User: The target is a gas vesicle protein from Bacillales.

Target sequence: MFNEVLNDLITHNIQVATDTTLVEGLLVKSQSGLIEIVETITGYENQTRLVIIPIVSINFVRVEA

Starting minibinder: GNVSAEGFYRKGRLILTIRYDDDPENVSKFIIRIKEGGRFSFTYYNKYLKKNVREEIELKKISDNEYKAILRIFIDGKEQTFVFEEEEQD

Here is the predicted structure of the unmutated complex.
């Protein structure tokens, strides 16, 4: 199942693409038709943010080994 | 240096593992949505090849209840083509 593949990627750094965005970060949750990614914002203050993406909007998910 | 691809198509997604002959430690896993209309194209930078790679995914209908996914990978204008059968649930 597709959800099982995404579930197996929890705790991995992944790249997720939709029609409008490319998000890279740590996959922390996959349920209820959504995924949640902690994106690290590299800059002066080293901040993170939570990005929530509907699974139906995802064009691809990439994981590098 | 060529690529190899293994995978399957299920419920509108292609589950794909790509390896590179010149760097077998570089394993890329993709979950690729095949949209209505049966075609999706994307480009990404491959850090080991140090170049952009374009991929094209097509869902081709074989019969009323059977589809296969076709992955075309373009590196330096050279095409490699891979075909993946649908995993039927019923």
């Amino acid at each position: 199942m597709f959800n099982e593949v995404l579930n197996d990627l929890i705790t991995h750094n992944i790249q997720v693409a939709t029609d409008t965005t490319l998000v890279e970060g740590l996959l922390v949750k996959s349920q209820s038709g959504l995924i949640e990614i902690v994106e690290t914002i590299t800059g002066y203050e080293n901040q993170t943010r939570l990005v929530i993406i509907p699974i139906v909007s995802i064009n691809f998910v990439r994981v590098e080994a | 240096g060529n690529v190899s691809a293994e995978g399957f198509y299920r419920k509108g997604r292609l589950i794909l593992t790509i390896r590179y002959d010149d760097d077998p430690e570089n394993v890329s896993k993709f979950i690729i949505r095949i949209k209505e209309g049966g075609r999706f194209s994307f480009t990404y930078y491959n850090k080991y090849l140090k170049k952009n790679v374009r991929e094209e995914i097509e869902l081709k209908k074989i019969s009323d209840n059977e589809y296969k996914a076709i992955l075309r990978i373009f590196i330096d204008g050279k095409e490699q083509t891979f075909v993946f059968e649908e995993e039927e649930q019923d």

All structures here are predicted, and every shift in binding is computed from them rather than measured.

What does F42->L do in the binder's fourth strand?

Advisor: It ranks worse than the starting design. F42 rests against the target's F60, and with leucine the binder cannot be placed reliably. The smaller side chain may be a poor substitute for contact between aromatic rings.

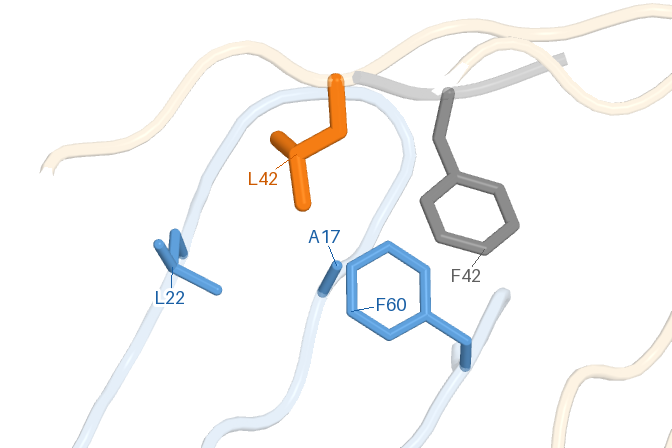
F42->L, with the old side chain in gray, the new one in orange, and target residues A17, L22 and F60 in blue. Throughout, dashed lines are the polar contacts of just the one model drawn; the description keeps to bonds found in a majority of the models.

User: What about I31->E, in the third strand?

Advisor: Predicted binding is reduced. I31 sits against the target's F2, V5, L6 and V61, and forms a backbone hydrogen bond with V61. The mutant has no dependable predicted arrangement, plausibly because burying a charge in this hydrophobic patch is costly.

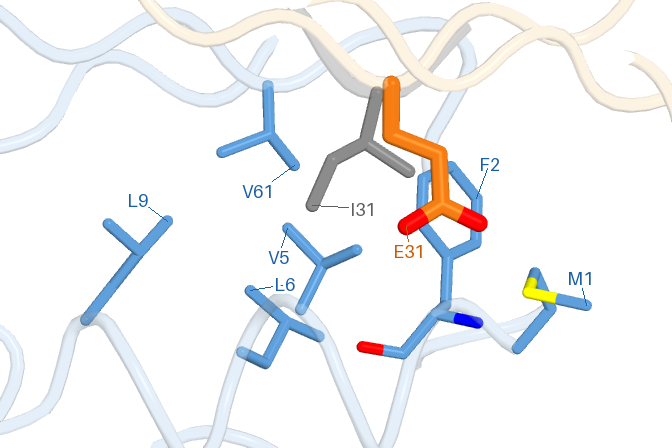
I31->E with target residues M1, F2, V5, L6, L9 and V61.

User: And I32->L, next door?

Advisor: This mutant comes out behind. I32 contacts the target's F60, while the leucine version has no clear placement. Both side chains are hydrophobic and equal in size, so isoleucine's branching or its greater preference for strands may matter.

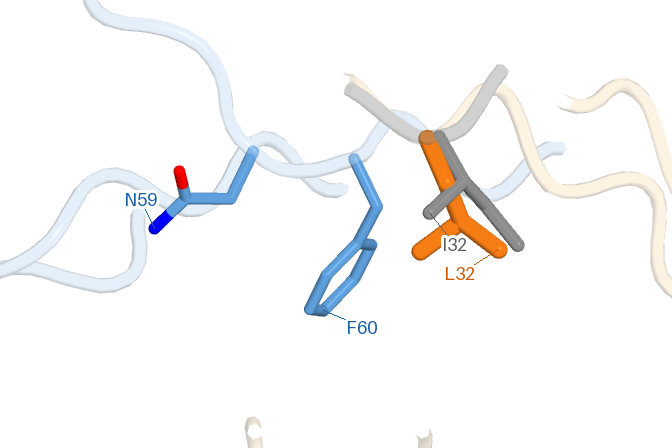
I32->L beside target residues N59 and F60.

User: How does K29->P fare in the same strand?

Advisor: It is expected to hurt. K29 pairs its backbone with the target's V63, and with proline the binding arrangement becomes uncertain. Proline lacks an amide hydrogen and restricts the backbone, which probably disrupts this pairing.

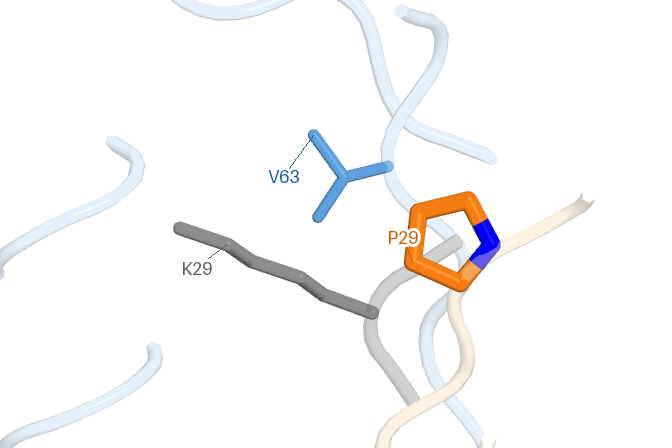
K29->P opposite target residue V63.

User: What if the change is K29->L?

Advisor: Predicted binding is essentially unchanged. Leucine keeps the backbone bond to the target's V63, although binder F30 loses contact with target F60. The lysine side chain appears dispensable.

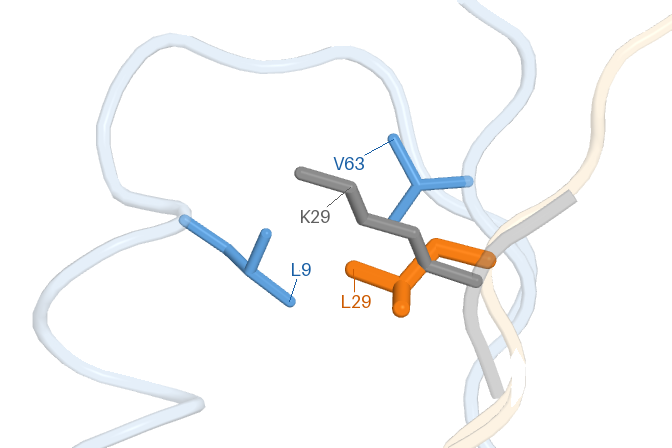
K29->L with target residues L9 and V63.

User: What happens with F30->E, one position along?

Advisor: It ranks about level with the start. F30 lies against the target's F60 and R62. Glutamate gives up F60 but stays against R62 and forms a salt bridge with it, while binder Y44 gains a hydrogen bond to that arginine. The polar gains may offset the lost aromatic contact.

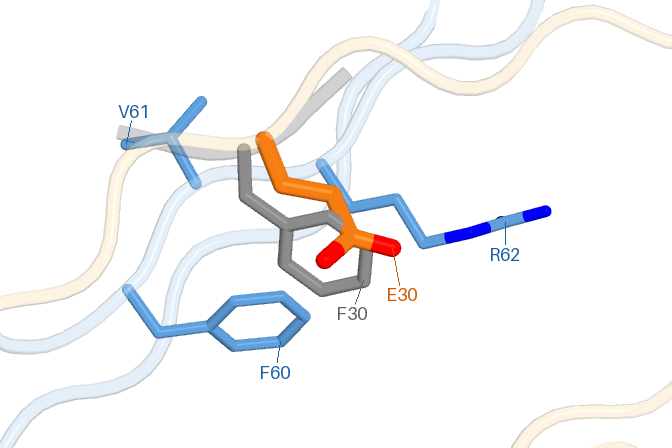
F30->E with target residues F60, V61 and R62.

User: And S28->E, also in the third strand?

Advisor: It comes out neither ahead nor behind. Serine's hydrogen bond to the target's R62 becomes a salt bridge. Binder K29 gains contact with target V63, and the backbone of binder Y45 bonds to R62, but binder F30 parts from target F60. The new charge pair brings no evident net benefit.

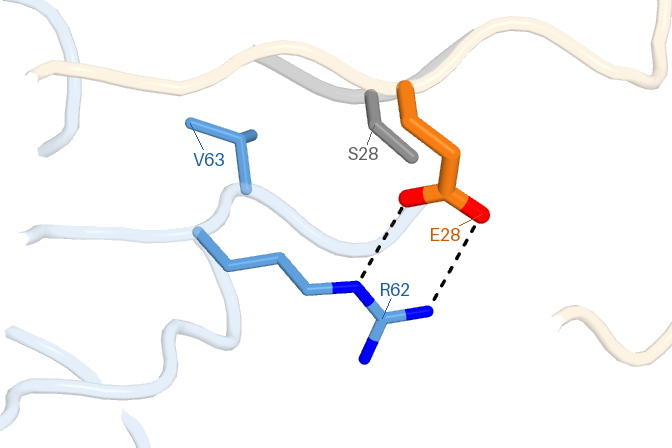
S28->E near target residues R62 and V63.

User: What does I31->S do?

Advisor: It makes a poorer predicted binder. Isoleucine's fit against the target's F2, V5, L6 and V61 gives way to an uncertain complex. Since uncharged serine and charged glutamate both fall behind, hydrophobic bulk is probably what this position needs.

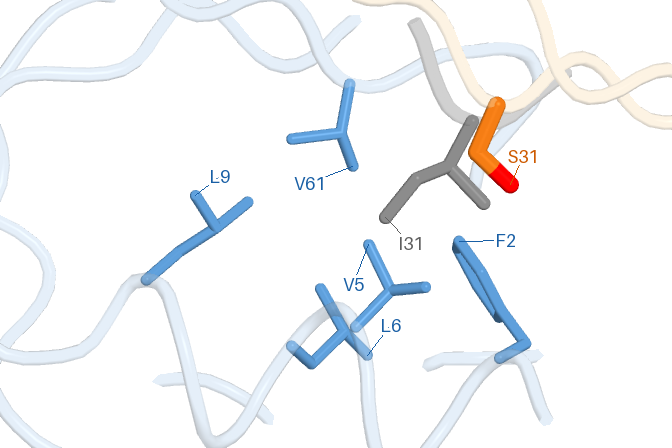
I31->S with target residues F2, V5, L6, L9 and V61.

User: How about R10->Y, in the first strand?

Advisor: The ranking hardly moves. R10 touches the target's M1, whereas tyrosine finds no lasting partner. Binder S28, F30 and K35 also lose their respective links to target R62, F60 and D19. The contacts do not explain why these losses are tolerated.

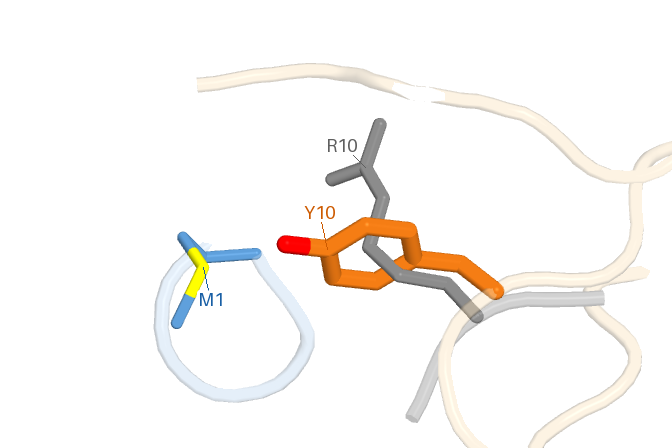
R10->Y near target residue M1.

User: Back in the third strand, what about K29->Y?

Advisor: Predicted binding stays about the same. Tyrosine retains the backbone bond to the target's V63 and adds packing against V63 and A65, while binder F30 loses target F60. Again, the backbone seems to matter more here than the side chain.

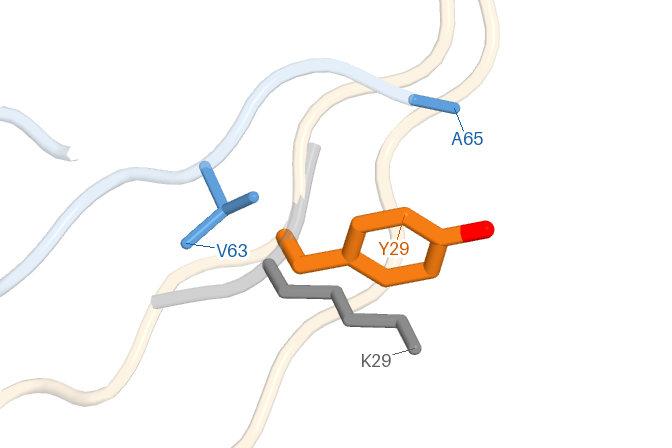
K29->Y with target residues V63 and A65.

User: And R33->N, further along that strand?

Advisor: It ranks alongside the starting design, which is still the running best. Asparagine preserves the packing and backbone pairing with the target's N59, and hydrogen-bonds to the target backbone at I58 instead of V56. Binder S28 loses its bond to target R62. A shorter polar side chain can apparently do a similar job.

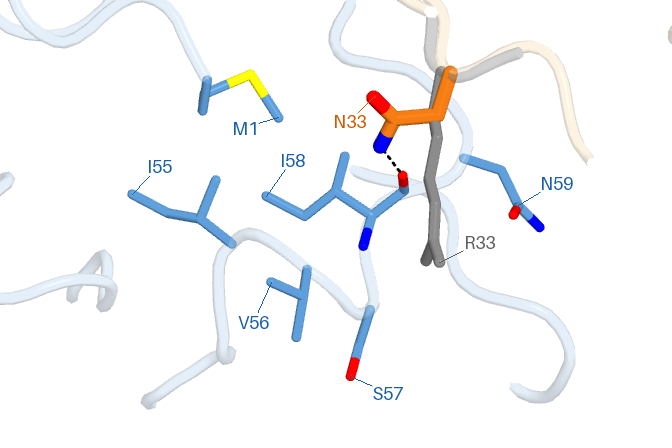
R33->N with target residues M1 and I55 through N59.

User: What does R13->Y do in the second strand?

Advisor: Predicted binding is improved, and this mutant becomes the running best. R13 lies against the target's F2, while tyrosine lies against M1. Binder R33 now meets target F2 and hydrogen-bonds to the backbones of I55 and I58, giving up its bond to V56 and its packing against N59. Binder F30 also loses target F60. The benefit may come partly from this repositioning of R33.

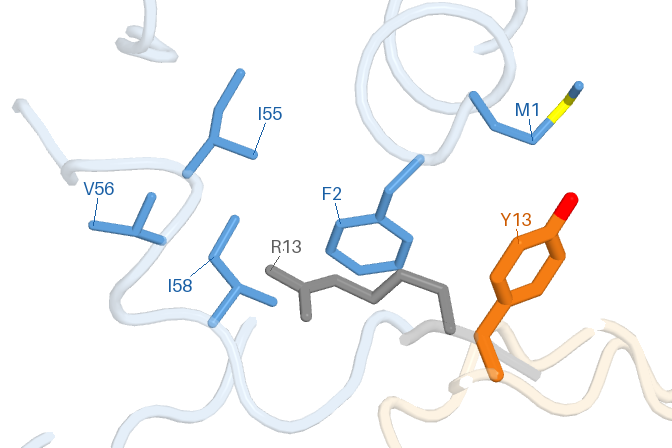
R13->Y with target residues M1, F2, I55, V56 and I58.

User: With Y13 carried forward, how does K29->E compare?

Advisor: It roughly ties with the running best and is not kept. The backbone bond to the target's V63 survives the charge reversal, suggesting that charge matters little at this position.

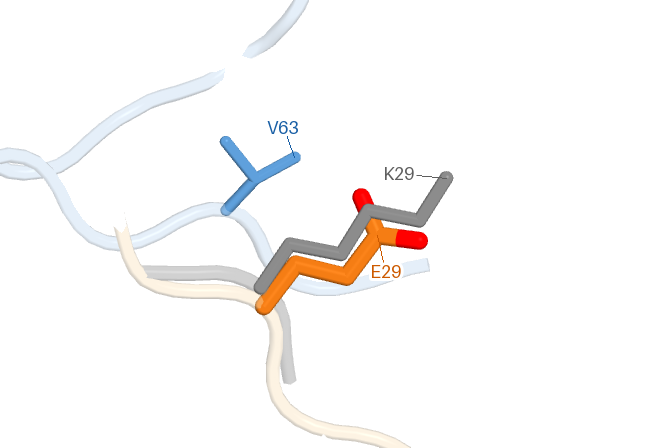
K29->E opposite target residue V63.

User: What about Y48->H, in a binder loop?

Advisor: It comes out ahead and joins Y13 in the running best. Tyrosine has no persistent contact with the target, and histidine only grazes the target's E64. So faint a contact does not explain the gain.

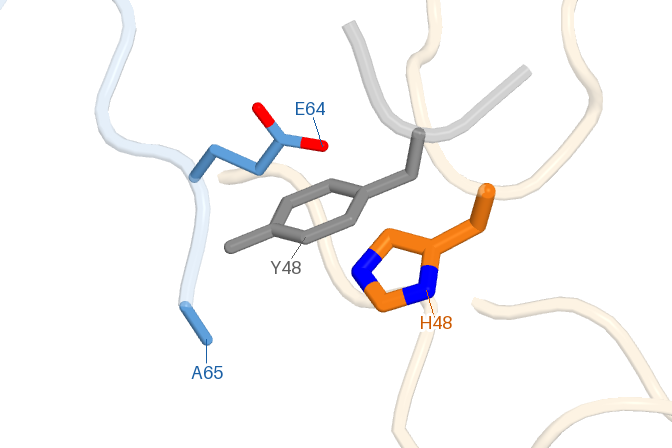
Y48->H near target residues E64 and A65.

User: On that background, what does F30->Y do in the third strand?

Advisor: It ranks far better and becomes the running best. Just before this change, F30 contacts only the target's R62, whereas tyrosine reaches both F60 and R62. Binder K29 gains packing against target V63, and binder F42 moves from target F60 to Q15 and L22.

Tyrosine keeps the ring and adds a hydroxyl, which may suit a site that is partly aromatic and partly charged. The starting design also has contact between position 30 and target F60, so the wider repacking probably contributes.

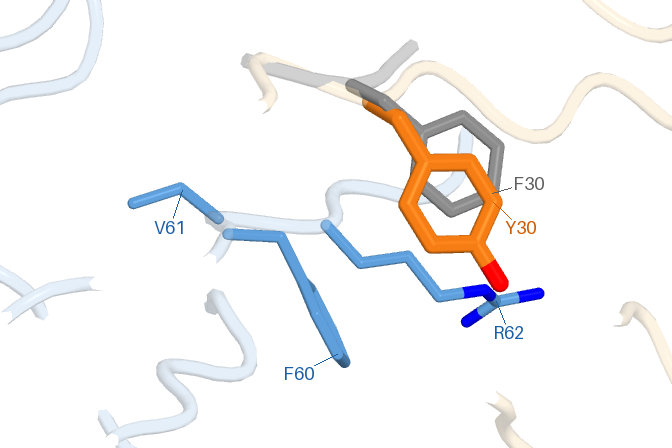
F30->Y with target residues F60, V61 and R62.

User: And Y30->P?

Advisor: Predicted binding is sharply reduced, so Y30 stays. Where tyrosine nestles against the target's F60 and R62, proline merely brushes V61 and R62. Binder V27 and K29 lose their packing against target A65 and V63. Binder R33 trades its backbone partner I55 for V56 on the target, and binder F42 returns to target F60. Besides removing the aromatic ring, proline probably distorts the pairing strand.

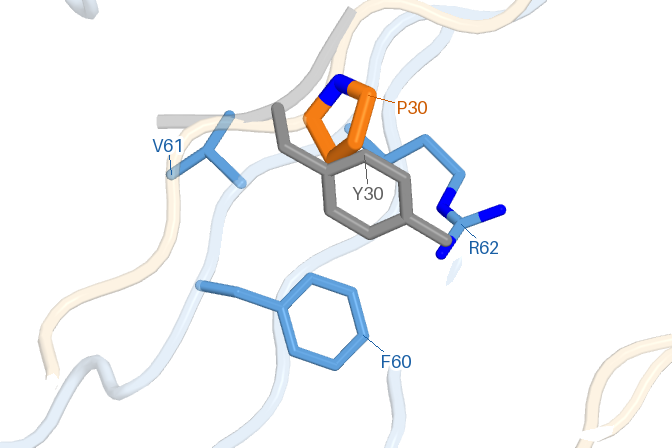
Y30->P with target residues F60, V61 and R62.

User: Which design ranks best overall?

Advisor: The one carrying R13->Y, Y48->H and F30->Y. It is a far better predicted binder than the start, and its interface is modelled with confidence.

Final sequence: GNVSAEGFYRKGYLILTIRYDDDPENVSKYIIRIKEGGRFSFTYYNKHLKKNVREEIELKKISDNEYKAILRIFIDGKEQTFVFEEEEQD

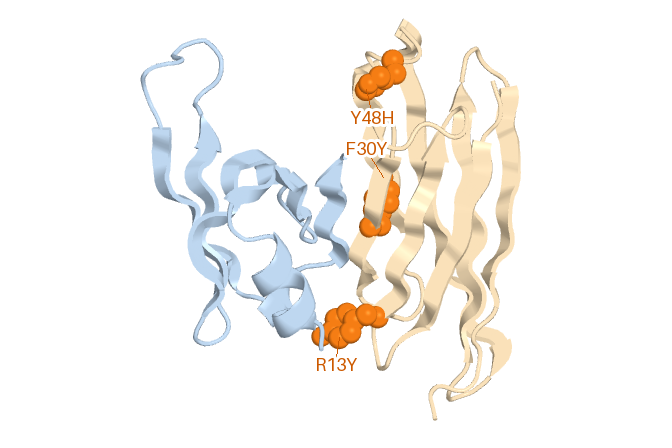
The whole final complex, with the target in pale blue, the binder in pale orange, and the side chains from R13->Y, F30->Y and Y48->H as orange spheres.

User: What does this target want from a binder?

Advisor: The predictions favor a strand that pairs with the target's own, joining the backbones of binder positions 27, 29, 31 and 33 to target A65, V63, V61 and N59.

Along that strand, they favor hydrophobic isoleucine at 31, against the target's helical F2 and V5, and tyrosine at 30, across target F60 and R62. Position 33 accepts arginine or asparagine, both able to hydrogen-bond to the target backbone, and position 29 tolerates charged, aliphatic or aromatic side chains.

Around it, the best design sets aromatic F40, F42 and Y44 against a target surface that includes Q15, L22, F60 and R62. Binder K35 and E55 form salt bridges with target D19 and R62, though neither is tested by a change of its own. Tyrosine is favored at 13, where it ends up against target F2, and histidine at 48, for unclear reasons.

The predictions argue against proline at 29 or 30, a charged or small polar residue at 31, and even the mild-looking swap to leucine at 32 or 42.